The nanobody (VHH) studied here covers a mostly helical surface of a DUF6547 family protein from Clostridium. Aromatic side chains lie there among acidic and small polar ones, with a few loop residues alongside.

Target sequence, possibly one domain of the protein: MEKGLLYYKEFIDKLVDMSKSCTDANNIKNGSYPKVAVYQNMNAILEKLSQEERQVLSDSIQSCYSSAVFDVLSYLEWLSCCRNMQISIDGEILSSSTFEGFSDDFIGRSNDWEWPK

Starting nanobody: EVQLVESGGGLVQAGGSLGLSCSASGLISGALGVGWYRQAPGKQREFVARINRFDLIFYADTVKGRFTISRDNAKNTVYLQMNSLKPEDTAVYYCSSLVTVNNRYWGQGTLVTVSS

Backbone model:
Amino acid sequence: MEKGLLYYKEFIDKLVDMSKSCTDANNIKNGSYPKVAVYQNMNAILEKLSQEERQVLSDSIQSCYSSAVFDVLSYLEWLSCCRNMQISIDGEILSSSTFEGFSDDFIGRSNDWEWPK
Amino acid sequence: EVQLVESGGGLVQAGGSLGLSCSASGLISGALGVGWYRQAPGKQREFVARINRFDLIFYADTVKGRFTISRDNAKNTVYLQMNSLKPEDTAVYYCSSLVTVNNRYWGQGTLVTVSS
């Protein structure tokens, strides 16, 4: 497997992993942030909520977090296709046209789409 | 329950033009991205055009310069103006709305046939 293709897949898959790791969503779902002053008001709010309500808010925050990653990738894809921006890792250029483009590949991989062989 | 509804498909002569529209209450305005895909008989569905929520526009190389995507957020409608149509543009055209990273919606499709 050529290095550029391997690096492209790793780039997309790492961003998918990062997009699913929202600390705020986990804290909300579990019912508390760390017990320090900066979180005092949020913890007071969470204490009043049911587990079901916390799950709904957690899902919303997680969705917002993942959407931000998509938005950034969509802009980078636009820069790549329309302004000739290049991204390289160790001298290997990552082409946004390798498969379906940065953003569509991110969506596909976020939803169990398999990389073509 | 709620679906994207395409309209404007039909039969057109090569070199002609056709405008497609797609609407659904609440599924276009605010979506991460909305756009058009197409599928010719015996082929995989392929990307045609997309506009994201910041109005950045993307086209497949095969349609650049001939097709124009736009949207009207007040009407929750996305449009595809197709000019200089070729027989190879013949396909079922699907509207798509990516509402969240995990929730993509599709319309039923509208057939475009370009005769030589």
């Amino acid at each position: 497997m050529e290095k550029g293709l391997l690096y492209y897949k790793e780039f997309i898959d790492k961003l998918v992993d990062m997009s699913k790791s929202c600390t705020d969503a986990n804290n909300i779902k579990n019912g508390s942030y760390p017990k320090v002053a900066v979180y005092q008001n949020m913890n007071a709010i969470l204490e009043k909520l049911s587990q079901e309500e916390r799950q709904v808010l957690s899902d919303s925050i997680q969705s917002c977090y993942s959407s931000a990653v998509f938005d950034v990738l969509s802009y980078l894809e636009w820069l790549s296709c329309c302004r000739n921006m290049q991204i390289s890792i160790d001298g290997e250029i990552l082409s946004s046209s390798t498969f379906e483009g940065f953003s569509d590949d991110f969506i596909g991989r976020s939803n169990d789409w398999e990389w073509p062989k | 329950e709620v679906q994207l509804v395409e309209s404007g498909g039909g039969l057109v002569q090569a070199g002609g033009s056709l405008g497609l529209s797609c609407s659904a209450s609440g599924l276009i305005s605010g979506a991460l991205g909305v756009g058009w895909y197409r599928q010719a008989p015996g082929k995989q569905r392929e990307f045609v055009a997309r506009i994201n929520r910041f109005d950045l526009i993307f086209y497949a190389d095969t349609v650049k310069g001939r097709f124009t995507i736009s949207r009207d957020n007040a009407k929750n409608t996305v449009y595809l103006q197709m000019n200089s149509l070729k027989p190879e543009d013949t396909a079922v055209y699907y509207c798509s709305s990516l509402v969240t990273v995990n929730n993509r919606y599709w319309g039923q499709g509208t057939l475009v046939t370009v005769s030589s």

Residues are numbered sequentially along each chain, not by an antibody scheme. All structures and binding outcomes are computer predictions, not measurements. Substitutions are always in the binder, and each candidate is built on and compared with the running best, initially the starting nanobody.

## Candidate 1

Are N52V and N102T predicted to give a gain of affinity?

Result: No, predicted affinity is about unchanged. In CDR2, valine trades N52's hydrogen bond to target S74 for nonpolar contact with target F70, while binder L56 settles against S74. In CDR3, threonine only grazes target N111, to which N102 hydrogen-bonds. Both bonds appear dispensable or replaceable.

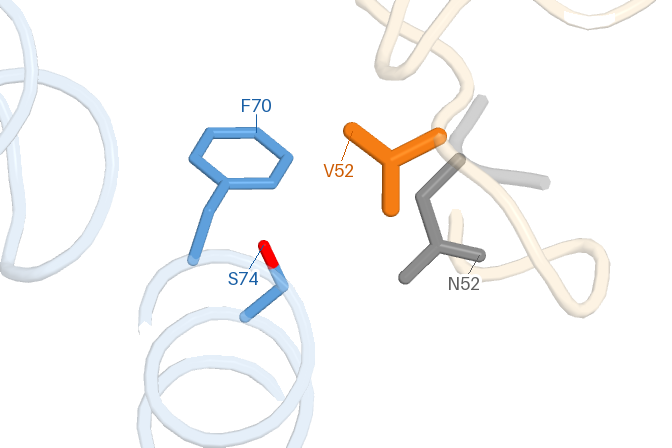
N52V beside target F70 and S74, with the old side chain gray, the new one orange and target residues blue. These views use one predicted model apiece and draw its polar contacts as dashes; some don't hold up in repeat predictions, and the text doesn't count them.

## Candidate 2

Are L32T and T100Y a predicted upgrade over the running best?

Result: No, they are a large predicted downgrade. L32 in CDR1 lies against target S67 and F70, and T100 in CDR3 skims target S63. After the change, the binder cannot be placed reliably. Lost hydrophobic cover or added bulk could each be responsible.

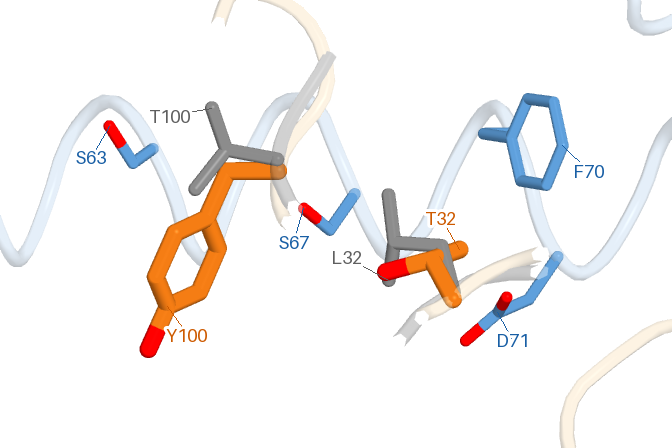
L32T and T100Y near target S63, S67, F70 and D71.

## Candidate 3

How do R50Y and V101L affect the modelled bound state?

Result: It is strongly destabilised. R50 in CDR2 forms salt bridges with target E77 and D104. V101 in CDR3 nestles against target S66, F106 and I107, its backbone hydrogen-bonding to N111. No dependable binding geometry remains, perhaps because one or both replacements fit poorly.

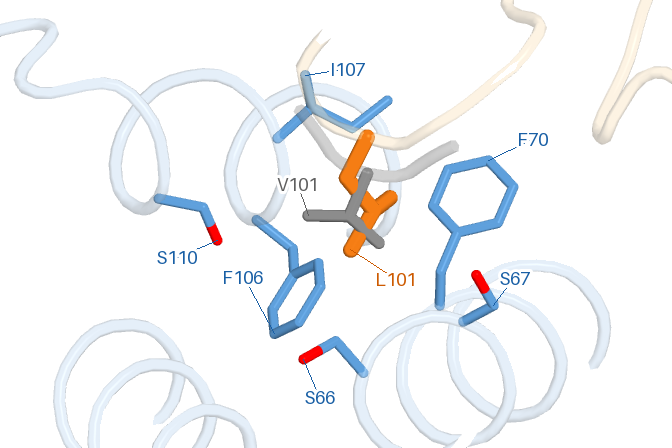
V101L among target S66, F70, F106 and I107.

## Candidate 4

Are L98I and R104G expected to increase affinity?

Result: No; a large decrease is expected. In CDR3, L98 touches target F70 and I107, and R104 pairs with target D104. The candidate's placement is too uncertain to read new contacts. Glycine removes the charge and loosens the backbone, although isoleucine's different branching may also matter.

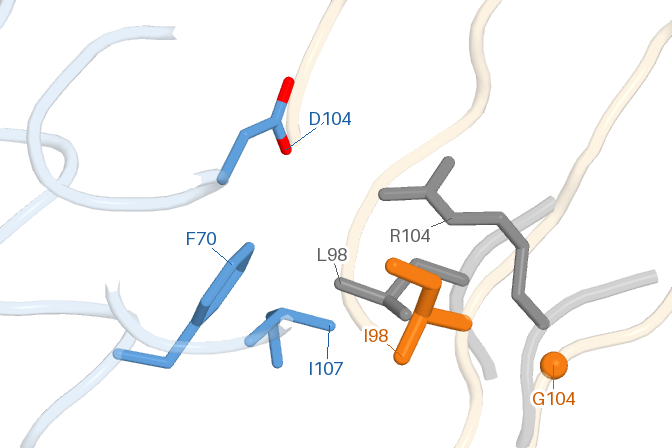
L98I and R104G near target F70, D104 and I107.

## Candidate 5

How do N52G and L98Y look for binding?

Result: Poor; predicted binding deteriorates. Glycine gives up the bond to target S74. Tyrosine keeps contact with target I107 but leaves F70 and hydrogen-bonds to target D104, which loses its salt bridge with binder R104. The new bond may be a poor exchange for that charge pair.

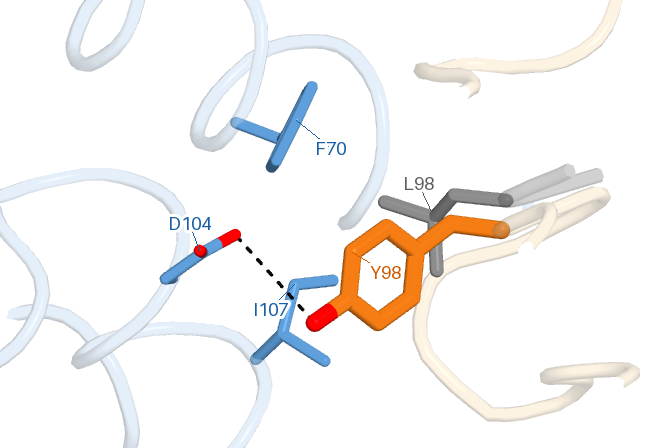
L98Y near target F70, D104 and I107.

## Candidate 6

Are F54D and N103G predicted to give a gain of affinity?

Result: No, they sharply reduce predicted affinity. F54 in CDR2 rests against target D71, whereas aspartate loses that contact, plausibly through repulsion. Binder position 103 has no lasting contact either way, but glycine could unsettle CDR3: binder V101 leaves target F106, and binder N102 loses its bond to target N111.

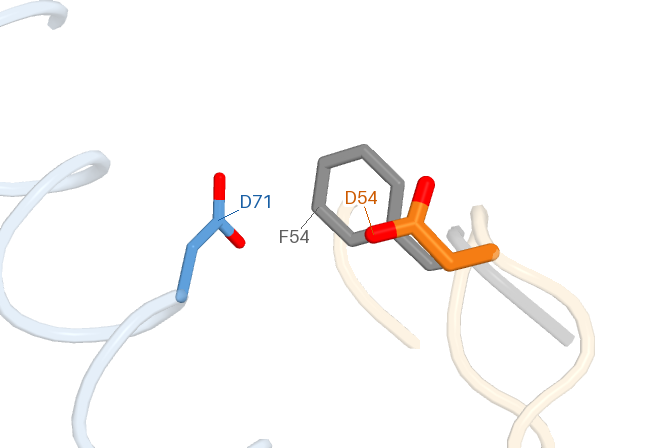
F54D beside target D71.

## Candidate 7

Are R50S and N102H a predicted upgrade over the running best?

Result: No, they are a predicted sideways move. Serine abandons the salt bridges to target E77 and D104. Histidine keeps the bond to target N111 and adds contact with S110. Either those bridges contribute little overall, or histidine makes up for them.

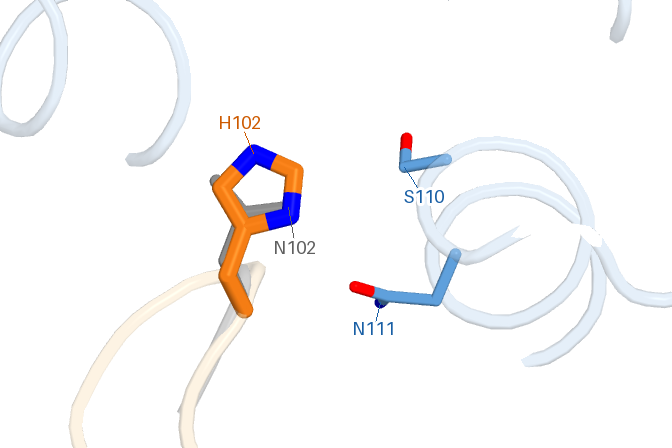
N102H beside target S110 and N111.

## Candidate 8

How does N102T alone affect the modelled bound state?

Result: It is essentially unaltered. The hydrogen bond to target N111 becomes a glancing contact, suggesting that it adds little. This also implies that N52V is roughly neutral in candidate 1.

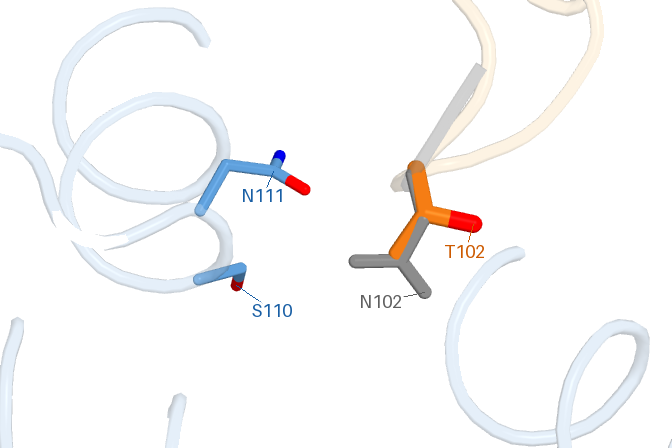
N102T beside target S110 and N111.

## Candidate 9

Are N102F and R104S expected to increase affinity?

Result: No; a large decrease is expected. Phenylalanine replaces the bond to target N111 with faint contacts to K20, S66, S110 and N111. Serine loses the salt bridge to target D104, and binder N52 lets go of target S74. With candidates 4 and 5, this points toward binder R104, without isolating it.

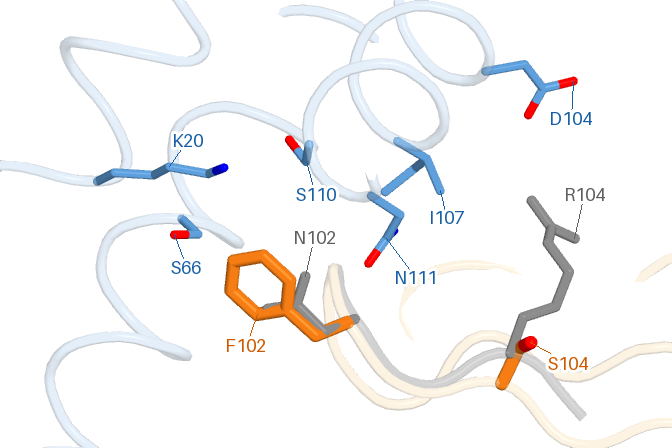
N102F and R104S near target K20, D104, S110 and N111.

## Candidate 10

How does N102D look for binding?

Result: Poor; predicted binding deteriorates. Aspartate only brushes target S110 and N111. Threonine loses the same hydrogen bond harmlessly, so the negative charge is the likelier problem on this acid-rich surface.

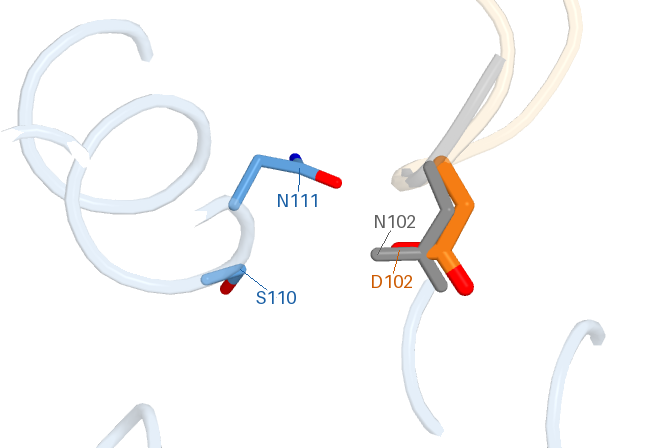
N102D beside target S110 and N111.

## Candidate 11

Are R50K and L56M predicted to give a gain of affinity?

Result: Yes, predicted affinity improves. Lysine retains the salt bridges to target E77 and D104 and adds a hydrogen bond to target S103. Methionine, like leucine, lies against target Y75 and W78, and binder F58 now reaches target C81. These flexible side chains may let CDR2 seat better, though their shares cannot be separated. Both enter the running best.

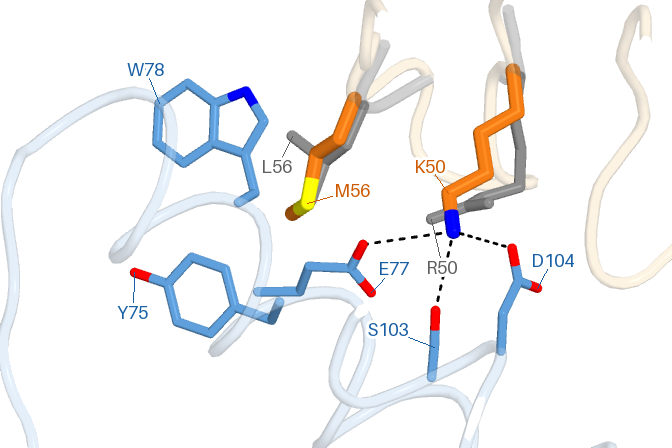
R50K and L56M near target Y75, E77, W78, S103 and D104.

## Candidate 12

Are K50Y and F54Y a predicted upgrade over the running best?

Result: No, they are a large predicted downgrade. Y54 preserves contact with target D71, but Y50 loses lysine's bonds to target E77, S103 and D104. Since serine is tolerated at 50 and both candidates with tyrosine there fare badly, ring bulk is a likelier cause than lost charge alone.

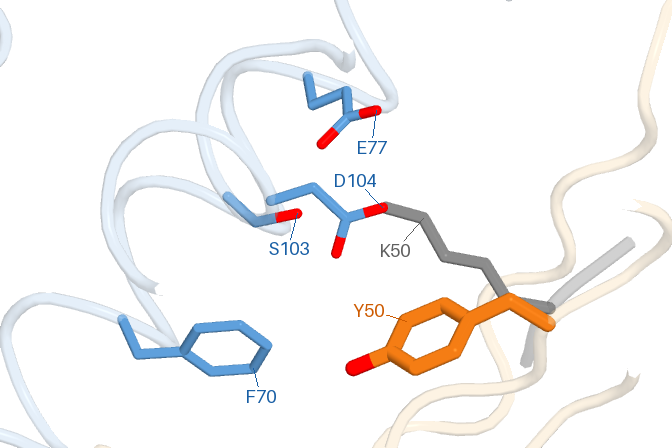
K50Y near target F70, E77, S103 and D104.

## Candidate 13

How does F58W affect the modelled bound state?

Result: It is stabilised. This CDR2 tryptophan keeps phenylalanine's contacts with target E77, W78 and C81, reaches S74 and hydrogen-bonds to E77. Binder I57 gains a backbone bond to target W78, while binder Y37 and R53 draw against target D104 and D71 respectively. A broader ring with an NH donor seems to suit this mixed aromatic and acidic patch. W58 joins the running best.

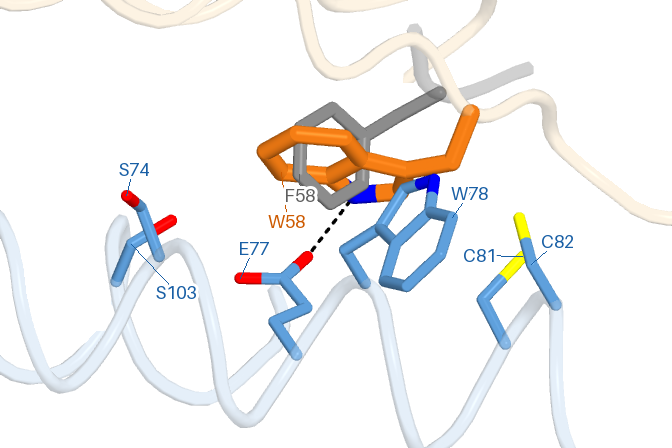
F58W among target S74, E77, W78 and C81.

## Candidate 14

Are G33Q and L98A expected to increase affinity?

Result: Yes, an increase is expected. Where CDR1's glycine makes no lasting contact, glutamine lies against target F70 and hydrogen-bonds to target S74 and S103. Alanine leaves F70 and scarcely meets target I107, which binder R104 now contacts in place of V101. Binder K50 loses its bond to S103, and binder R53 sits less closely against target D71. Alanine may make room for glutamine, but neither is tested alone. Both are carried forward.

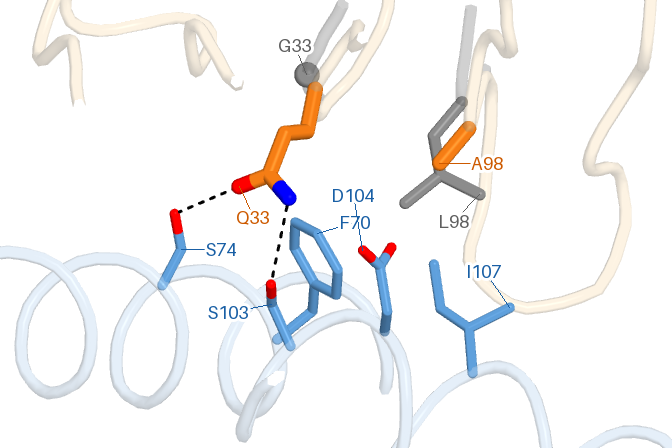
G33Q and L98A near target F70, S74, S103 and I107.

## Candidate 15

How do N52K and N102R look for binding?

Result: Very poor; predicted binding deteriorates sharply. Lysine trades the hydrogen bond to target S74 for simple contact, pairs with target E77 and bonds to target S103. Arginine switches from target N111 to the backbone of S110. Meanwhile, binder Q33 loses its hold on F70, S74 and S103, suggesting that lysine displaces a better-fitting neighbour.

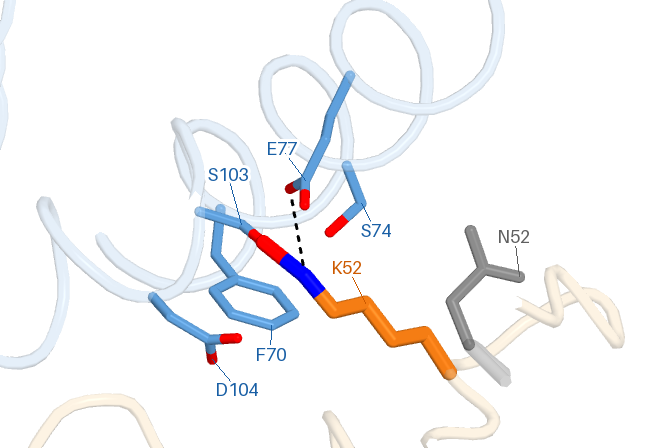
N52K near target F70, S74, E77 and S103.

## Candidate 16

Are I57V and N102K predicted to give a gain of affinity?

Result: No, predicted affinity is about unchanged. Valine keeps the bond to target W78, which needs only the binder's backbone. Lysine bonds to target N111 and the backbone of S110, but approaches the like charge of target K20, which may cancel any benefit.

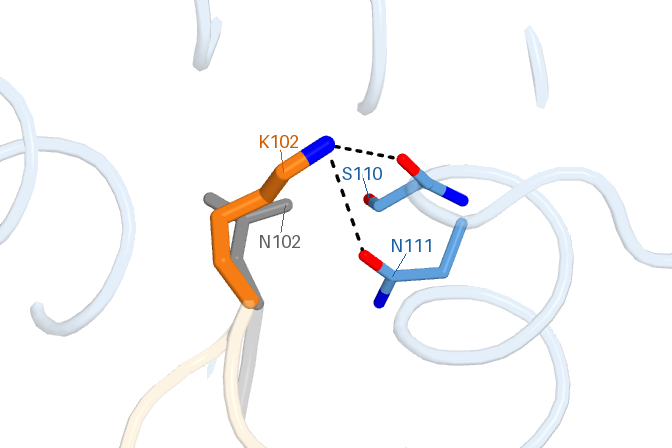
N102K beside target S110 and N111.

## Candidate 17

Are W58F and T100G a predicted upgrade over the running best?

Result: No, they are a predicted downgrade. Phenylalanine still touches target E77, W78 and C81 but cannot hydrogen-bond to E77, and glycine loses a faint contact with target S63. The links from binder Q33, R45 and I57 to target S74, E100 and W78 respectively also go. New bonds from binder Q33, K50 and N102 to target D104, S103 and the S110 backbone apparently do not compensate. This agrees with candidate 13, although T100G may contribute.

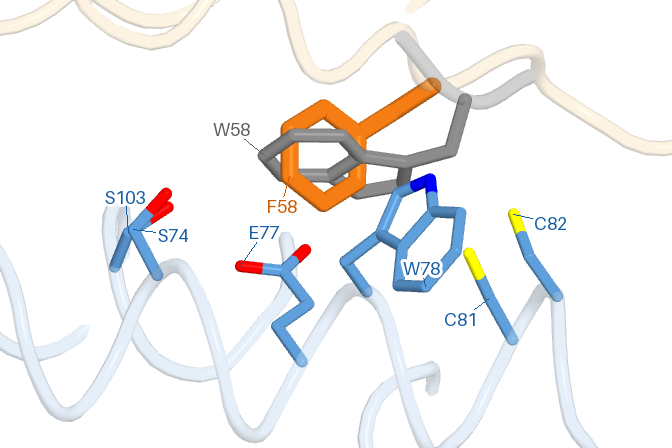
W58F among target S74, E77, W78 and C81.

## The best design

Candidate 14 is the best overall. It carries G33Q, R50K, L56M, F58W and L98A, has a confidently modelled interface and is predicted to bind far better than the starting nanobody.

Final sequence: EVQLVESGGGLVQAGGSLGLSCSASGLISGALQVGWYRQAPGKQREFVAKINRFDMIWYADTVKGRFTISRDNAKNTVYLQMNSLKPEDTAVYYCSSAVTVNNRYWGQGTLVTVSS

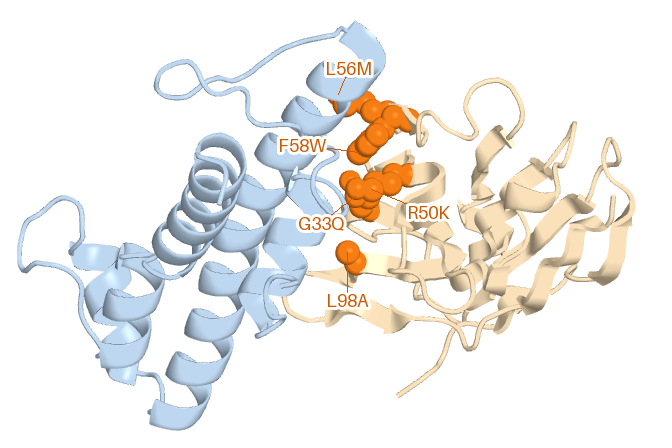
The whole final complex, with the target pale blue, the binder pale orange and side chains that differ from the start shown as orange spheres.

## What this target wants

The predictions favor tryptophan at binder position 58, the only gain traced to a single substitution, against target E77, W78 and C81. Beside it, a flexible hydrophobic residue such as M56 covers target Y75 and W78. Binder Q33, paired with a small A98, is favored for reaching target F70, S74 and S103.

The target's acids are met by positive side chains: binder K50 at E77 and D104, R53 at D71, R45 at E100 and R104 at D104. Binder L32, F54 and V101 supply nonpolar contact around target F70, D71 and F106 respectively. These are worth keeping, though none is tested in isolation. Binder position 102 is more forgiving, accepting asparagine, threonine, histidine or lysine, and position 57 accepts valine.

The predictions disfavor aspartate at binder position 102. Less certainly, because the evidence comes from paired substitutions, they disfavor tyrosine at 50 or 98, aspartate at 54, glycine or lysine at 52, and removing R104. A new bond seems to offer little when it displaces binder Q33 or R104 from the target.